# Side-chain swaps in a minibinder against thiamine diphosphokinase

The target was thiamine diphosphokinase from Eubacteriales, the enzyme that converts thiamine into its active cofactor form. The sequence used may cover just one domain.

Target sequence: MEIAIVSNGCIGNLEFLKEAVKKSDYIICADGAARYLMEINVYPDLLVGDLDSIDSLSLKWIQDGDIQLEKFPVNKDMTDTELAIEFAAERMPKKITVFGGTGSRTDHSLGNILLLYKIHQMGIEAHLRDEFNHLMITDDEINVSGRIGQTISVIPIGGSAEGVTLKGLEYPLYNYTIELGSSIGISNRFIEENATIAVKRGILLVIKTEE

The site lay across helices and neighbouring loops, where hydrophobic side chains mixed with charged ones. A 94-residue minibinder faced it with a four-stranded sheet.

Starting binder: QIELDLPGVVGMDAAQVKEKTKRAFRETAGARAKLLNVLASQLQIDDDRDLFFIHVWYRDKKTGKRFAQTMFLYVNKKTKSHRVEIRAVQELKR

Backbone model:
Amino acid sequence: MEIAIVSNGCIGNLEFLKEAVKKSDYIICADGAARYLMEINVYPDLLVGDLDSIDSLSLKWIQDGDIQLEKFPVNKDMTDTELAIEFAAERMPKKITVFGGTGSRTDHSLGNILLLYKIHQMGIEAHLRDEFNHLMITDDEINVSGRIGQTISVIPIGGSAEGVTLKGLEYPLYNYTIELGSSIGISNRFIEENATIAVKRGILLVIKTEE
Amino acid sequence: QIELDLPGVVGMDAAQVKEKTKRAFRETAGARAKLLNVLASQLQIDDDRDLFFIHVWYRDKKTGKRFAQTMFLYVNKKTKSHRVEIRAVQELKR
């Protein structure tokens, strides 16, 4: 089971969104992101949030579809994206992909990117995507597919990353410490169609980029 | 699959609920299951009520199989009451 979460950030390419969410088994909409789903005429399976930021047309569209709602008041402790993740996790998916998680305010974008680690801690494969970026996370090992020459960046978060090994990339590493704030893992490239990224201690954010 | 009660949680934050959950799990199920991890998150519903999302991962000691269990903990600070509700339990393949 694969779940898509559509968050209320920036989604600049609605055809990308439409094609991507149609591959999911279950779609959760966070609050005002309903406007994106209405535009592409794809009903979510669940709408989550306080419903204060949803426009009247989107709300009527949701009501017309008899869509399940999980309504909560304005909340200081949890964003609508984080709340959507909790309801997604309840369905015990193999994979969660967040769309619309970036591109508006930097603080919201960073918060949503860091929520990938929360999903990962739940034992769920964590992804955040837009048209040009595919973000993933690991604290042990992942294998990532890509096009030869495609840009991939490996960034420690939460602290330094120890025992980093990068294989299948133009700039490999073998049991290396990437200090927090170092750029050594940024703008690497696939030299094979599969890369292995491993870390012994720490958390790595992995970003594939298309240009 | 593992029924837990969490007495004394009124007034606790997410970190305290996490630790309380660990202790309750070990006391209730520790003979038959090994606790692997606990996550707890707090959602304030209003001035009087909180909802905690609690995730527990454990391994059955007899079969070696791993499980994920999701629970909601409802807390009413005004009435000083709580309720634990099991939402889902699933065997993990990895």

The target offered a greasy patch of Met78, Leu83 and Phe87, further nonpolar surface at Phe72, Met92 and Met122, and acidic groups at Asp77, Glu86 and Glu90. Every structure and binding outcome here came from computation, and none was measured. Each mutant was built on and compared with the working design, meaning the best sequence up to that point.

1. Per the model, Q42M with F53W probably did not alter affinity for the target. On binder strand 1, methionine only grazed the target's Asp77 and Met78, as Gln42 had. On strand 2, tryptophan covered the same target residues as Phe53: Met78, Leu83, Glu86 and Phe87. Binder Phe72 lost touch with target Phe87. The patch seemed to accept a larger ring without rewarding it, and neither swap was kept.

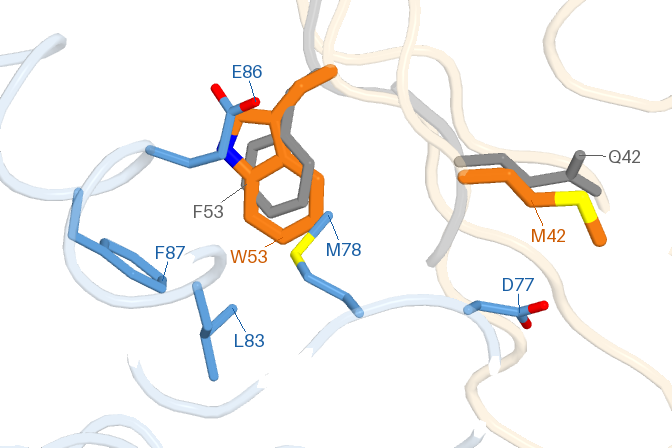
F53W and Q42M beside target Asp77, Met78, Leu83, Glu86 and Phe87, with old side chains in gray, new ones in orange and target residues in blue. Each close-up shows one of several predicted models, with close polar atoms joined by dashes; the discussion ignores those that don't recur across predictions.

2. The mutant carrying L39A and A88I behaved as a severely compromised binder in the prediction. Binder Leu39, on strand 1, had rested against target Gln121, and Ala88, on strand 4, against target Met92. The mutant could not be placed reliably, so its contacts were unknown. Trimming the leucine may have removed useful packing, or the branched isoleucine may have crowded a tight spot. Both swaps were dropped.

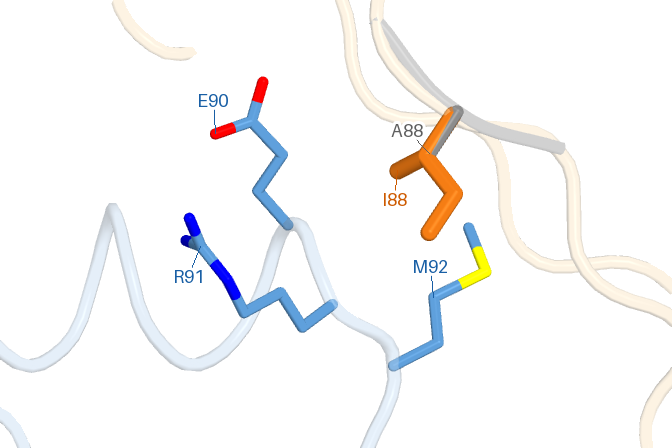
A88I near target Glu90, Arg91 and Met92, with the mutant laid onto the earlier design's pose.

3. The L39F and A88L mutant was predicted to bind far less avidly than the working design. No trustworthy complex emerged to show what became of the contacts with target Gln121 and Met92. This mutant and the previous one both enlarged binder Ala88, which suggested limited room there, although both also removed Leu39. The working design stayed as it was.

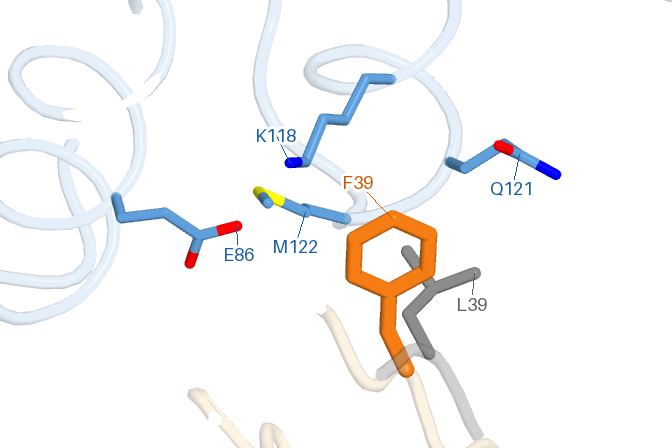
L39F with target Glu86, Lys118, Gln121 and Met122.

4. According to the model, I45F with W57V probably left affinity unchanged. On strand 1, Ile45 had only brushed target Pro73, whereas phenylalanine settled against target Phe72. On strand 2, Trp57 had covered target Gln121 and Met122, whereas valine scarcely reached Gln121. Elsewhere, binder Asn37 gained a hydrogen bond to the Gln121 backbone. Gains and losses may have cancelled, and the pair was not carried forward.

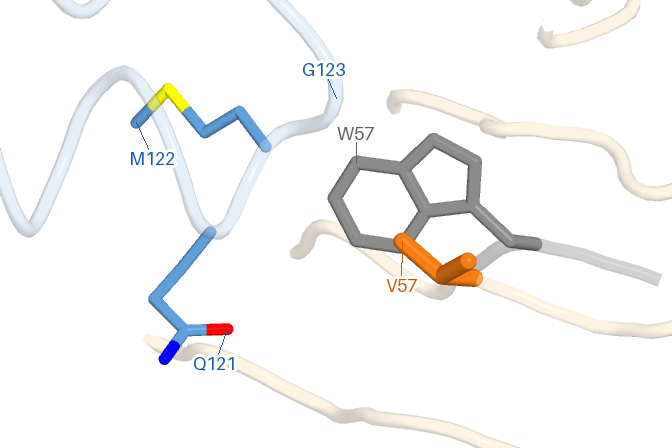
W57V with target Gln121, Met122 and Gly123.

5. The S41K and Q44T mutant behaved as a weaker binder in the model. On strand 1, Ser41 had hydrogen-bonded to target Glu86 and Lys118, and Gln44 had made a backbone hydrogen bond with target Asp77. The mutant's placement was uncertain. A long, positive lysine might fit poorly beside Lys118, but its effect could not be separated from the threonine's. Neither was kept.

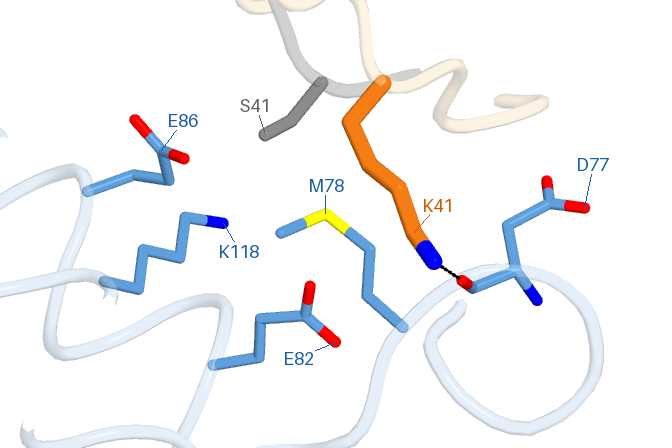
S41K among target Asp77, Met78, Glu82, Glu86 and Lys118.

6. The H55N and R87K mutant was expected to bind less avidly than the working design. His55, on strand 2, had hydrogen-bonded to target Glu86 and leaned on Met122. Arg87, on strand 4, had lain against target Glu90 in a salt bridge. No dependable arrangement was found for the mutant. Although both swaps preserved polarity, the shorter side chains may have failed to reach those acids, and both were discarded.

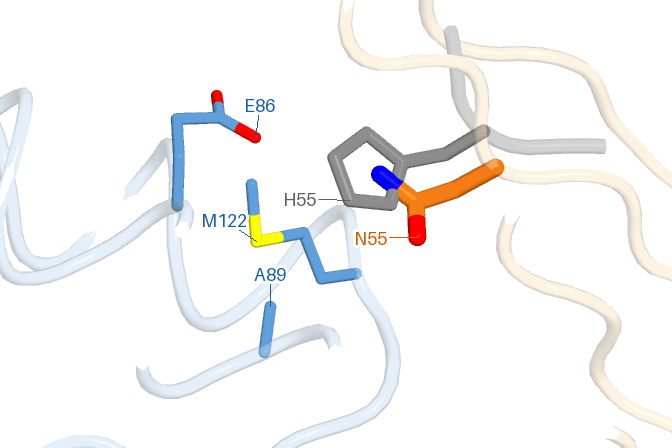
H55N with target Glu86, Ala89 and Met122.

7. Per the model, S81T probably made no difference to affinity. Neither serine nor threonine at this strand 4 position kept up any contact with the target, so the added methyl group presumably had nothing to engage. The serine stayed.

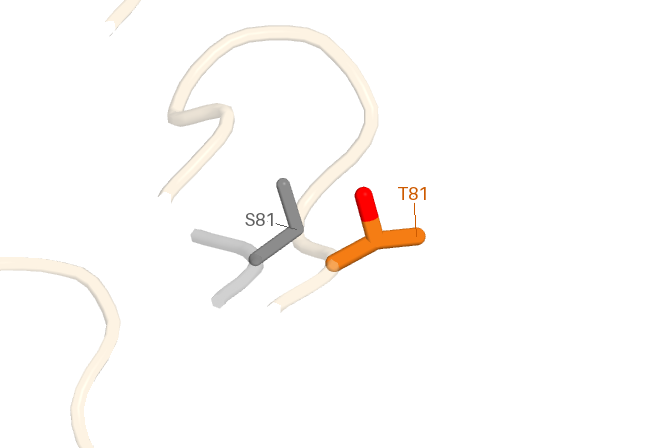
S81T, with no target residue near enough to be drawn.

8. Mutant A88G behaved as the working design's equal in the prediction. Alanine had sat against target Met92, which glycine hardly touched, and binder Leu39 slipped off target Gln121. The methyl group therefore seemed dispensable, consistent with a position that tolerated shrinking better than growth. Glycine was not adopted.

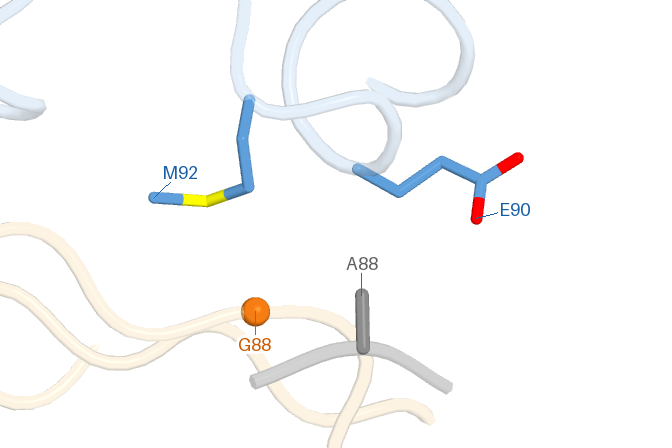
A88G beside target Glu90 and Met92.

9. The N37Q mutant was predicted to bind about as well as the working design. On strand 1, the longer amide turned a glancing contact with target Gln121 into a hydrogen bond, and binder Arg94 gained a salt bridge to target Asp140. However, binder Leu39 and Trp57 lost their packing against Gln121 and Met122, respectively. The polar gains may only have offset those losses, and the swap was left behind.

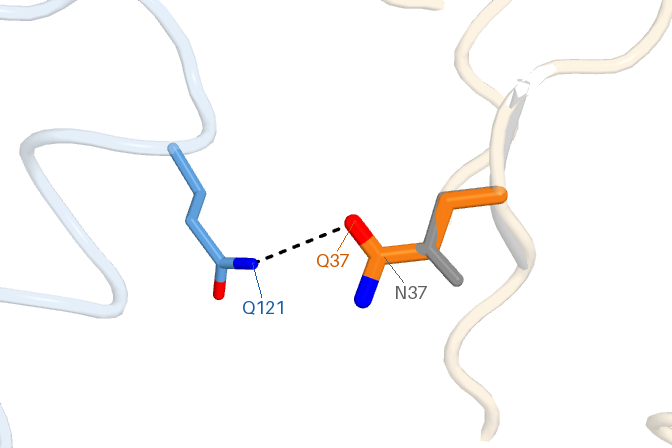
N37Q and target Gln121, with the old binder laid onto the new pose.

10. By the model's estimate, Q42R with T70M probably boosted affinity by a large margin. Where Gln42 had merely grazed target Asp77, arginine formed a salt bridge. On strand 3, Thr70 had barely reached the target, but methionine lay along its Glu86, Ala89 and Glu90. Both changes made chemical sense: arginine supplied a charge that the earlier Met42 lacked, and a flexible nonpolar chain can nestle against the carbon stems of glutamates. Neither was tested alone, so the credit could not be divided. Both entered the working design.

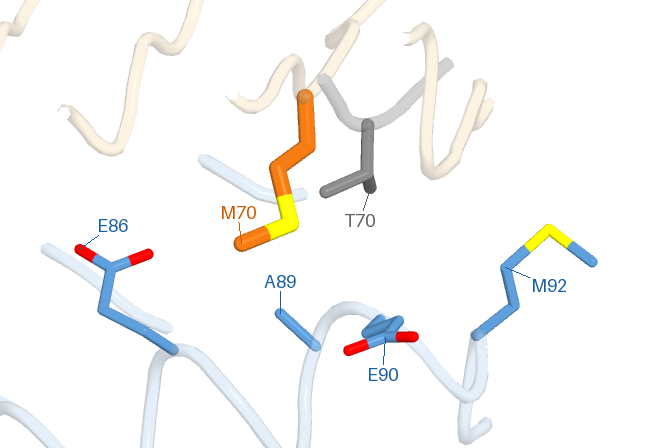
T70M with target Glu86, Ala89, Glu90 and Met92.

11. The A68N and K93P mutant behaved as an improved binder in the model. On strand 3, Ala68 had touched target Met122, while asparagine leaned on target Met92. Binder position 93, in a loop, made no lasting target contact before or after, though proline may have stiffened the chain. Other contacts shifted, with binder Leu51 meeting target Phe72 and binder Leu43 leaving target Asn75 and Leu83. These changes did not clearly explain the gain. Both swaps were carried forward.

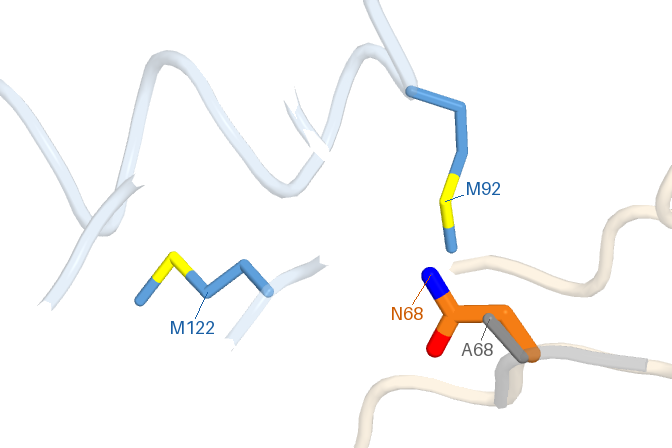
A68N with target Met92 and Met122, with the old binder laid onto the new pose.

12. The A31G mutant was expected to bind about as avidly as the working design. This binder loop position had no persistent contact with the target as either alanine or glycine, and any added flexibility apparently mattered little. Alanine was retained.

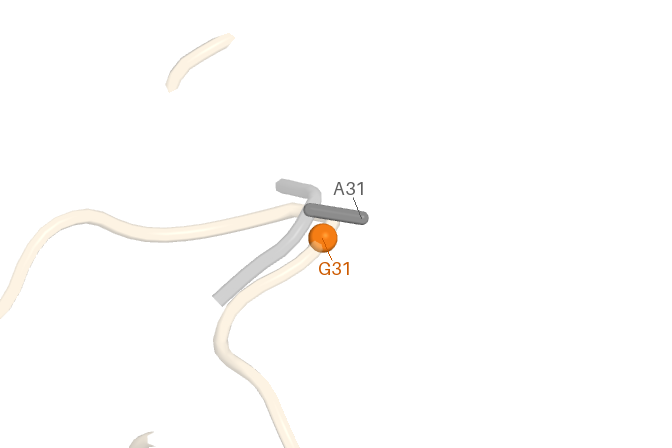
A31G, with no target residue close enough to show.

13. Per the model, F72W probably lowered affinity. On strand 3, binder Phe72 had rested on target Phe87, and tryptophan reached both Phe87 and Glu90. Despite some new contacts elsewhere, binder Ser41 lost its hydrogen bond to target Lys118, Gln44 its backbone bond to target Asp77, and Leu39 its packing against target Gln121. The larger ring may have nudged strand 1 out of position. The swap was dropped.

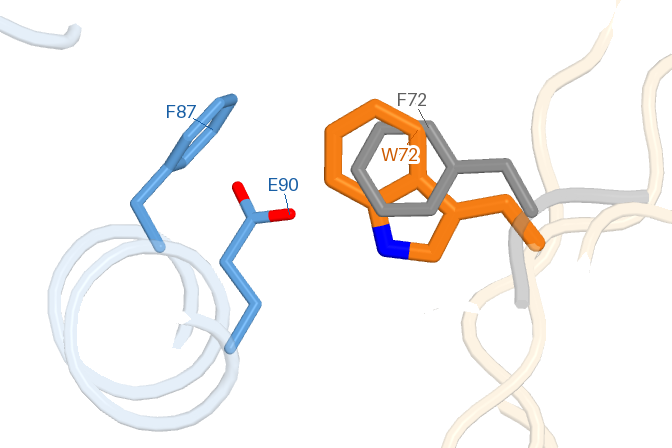
F72W beside target Phe87 and Glu90.

14. Mutant W57V behaved as a stronger binder in the prediction. Valine still met target Met122, as tryptophan had. Binder Ser41 now pressed against target Met78, and Leu43 regained target Asn75 and Leu83, although binder Leu51, Asn68 and Phe72 gave up some packing. A compact side chain well suited to strands may have let the sheet settle better. The same swap had brought no predicted gain in mutant 4, so its value may have depended on the intervening changes or on leaving Ile45 alone. This time it was kept.

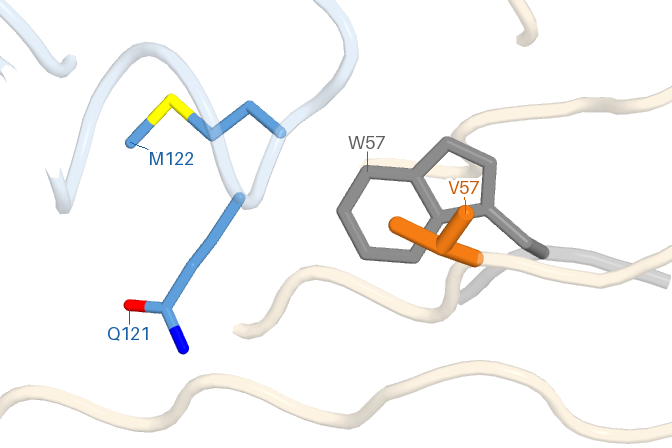
W57V beside target Gln121 and Met122.

15. The M70K and Q90F mutant was predicted to bind less avidly than the working design. Met70 had lain against target Glu86 and Glu90, while lysine formed a salt bridge to Glu86 and touched Ala89 and Glu90. On strand 4, binder Gln90 had hydrogen-bonded to the backbone of target Met92 and Pro93. Phenylalanine kept the Met92 packing and reached target Ile124, but could not make those bonds. Their loss, or the cost of partly burying a charge, may have outweighed the new contacts. Neither swap was kept.

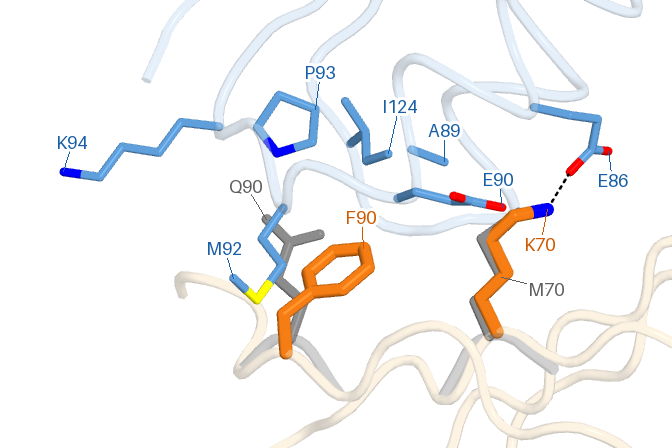
Q90F and M70K with target Glu86, Ala89, Glu90, Met92, Pro93, Lys94 and Ile124.

The best design overall carried Q42R, W57V, A68N, T70M and K93P. It was predicted to bind far better than the starting binder, and its interface was modelled with confidence.

Final binder: QIELDLPGVVGMDAAQVKEKTKRAFRETAGARAKLLNVLASRLQIDDDRDLFFIHVVYRDKKTGKRFNQMMFLYVNKKTKSHRVEIRAVQELPR

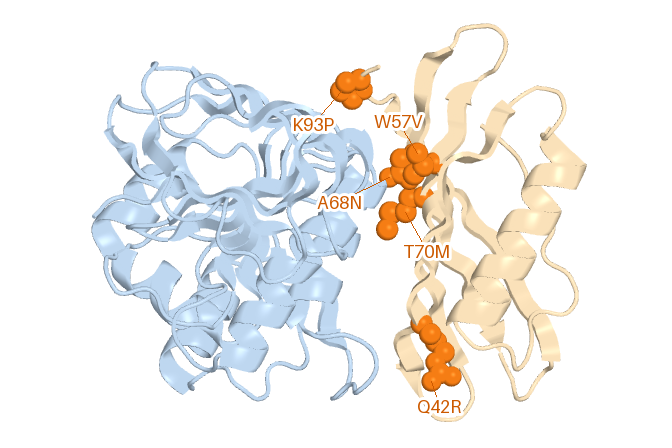
The whole final complex, with the target in pale blue, the binder in pale orange and side chains that differ from the start as orange spheres.

Against this target, the predictions favored a sheet that combined hydrophobic packing with partners for the acidic residues. Binder Phe53 covered the target's Met78, Leu83 and Phe87, while Leu43 and Ile45 met target Phe72, and Leu39 and a compact Val57 met target Met122. Binder arginines at 42 and 87 paired with target Asp77 and Glu90, and a long, nonpolar Met70 lay along target Glu86 and Glu90. Hydrogen bonds ran from binder Ser41 to target Lys118, from His55 to target Glu86, and from the amides of Asn68 and Gln90 to the target's backbone.

The predictions also favored restraint with bulk, preferring valine at binder position 57 and phenylalanine at 72 over tryptophan. On the less certain evidence of paired swaps, they favored keeping position 88 small, avoiding lysine at 41 and 70, and preserving the binder's Leu39, Gln44, His55, Arg87 and Gln90.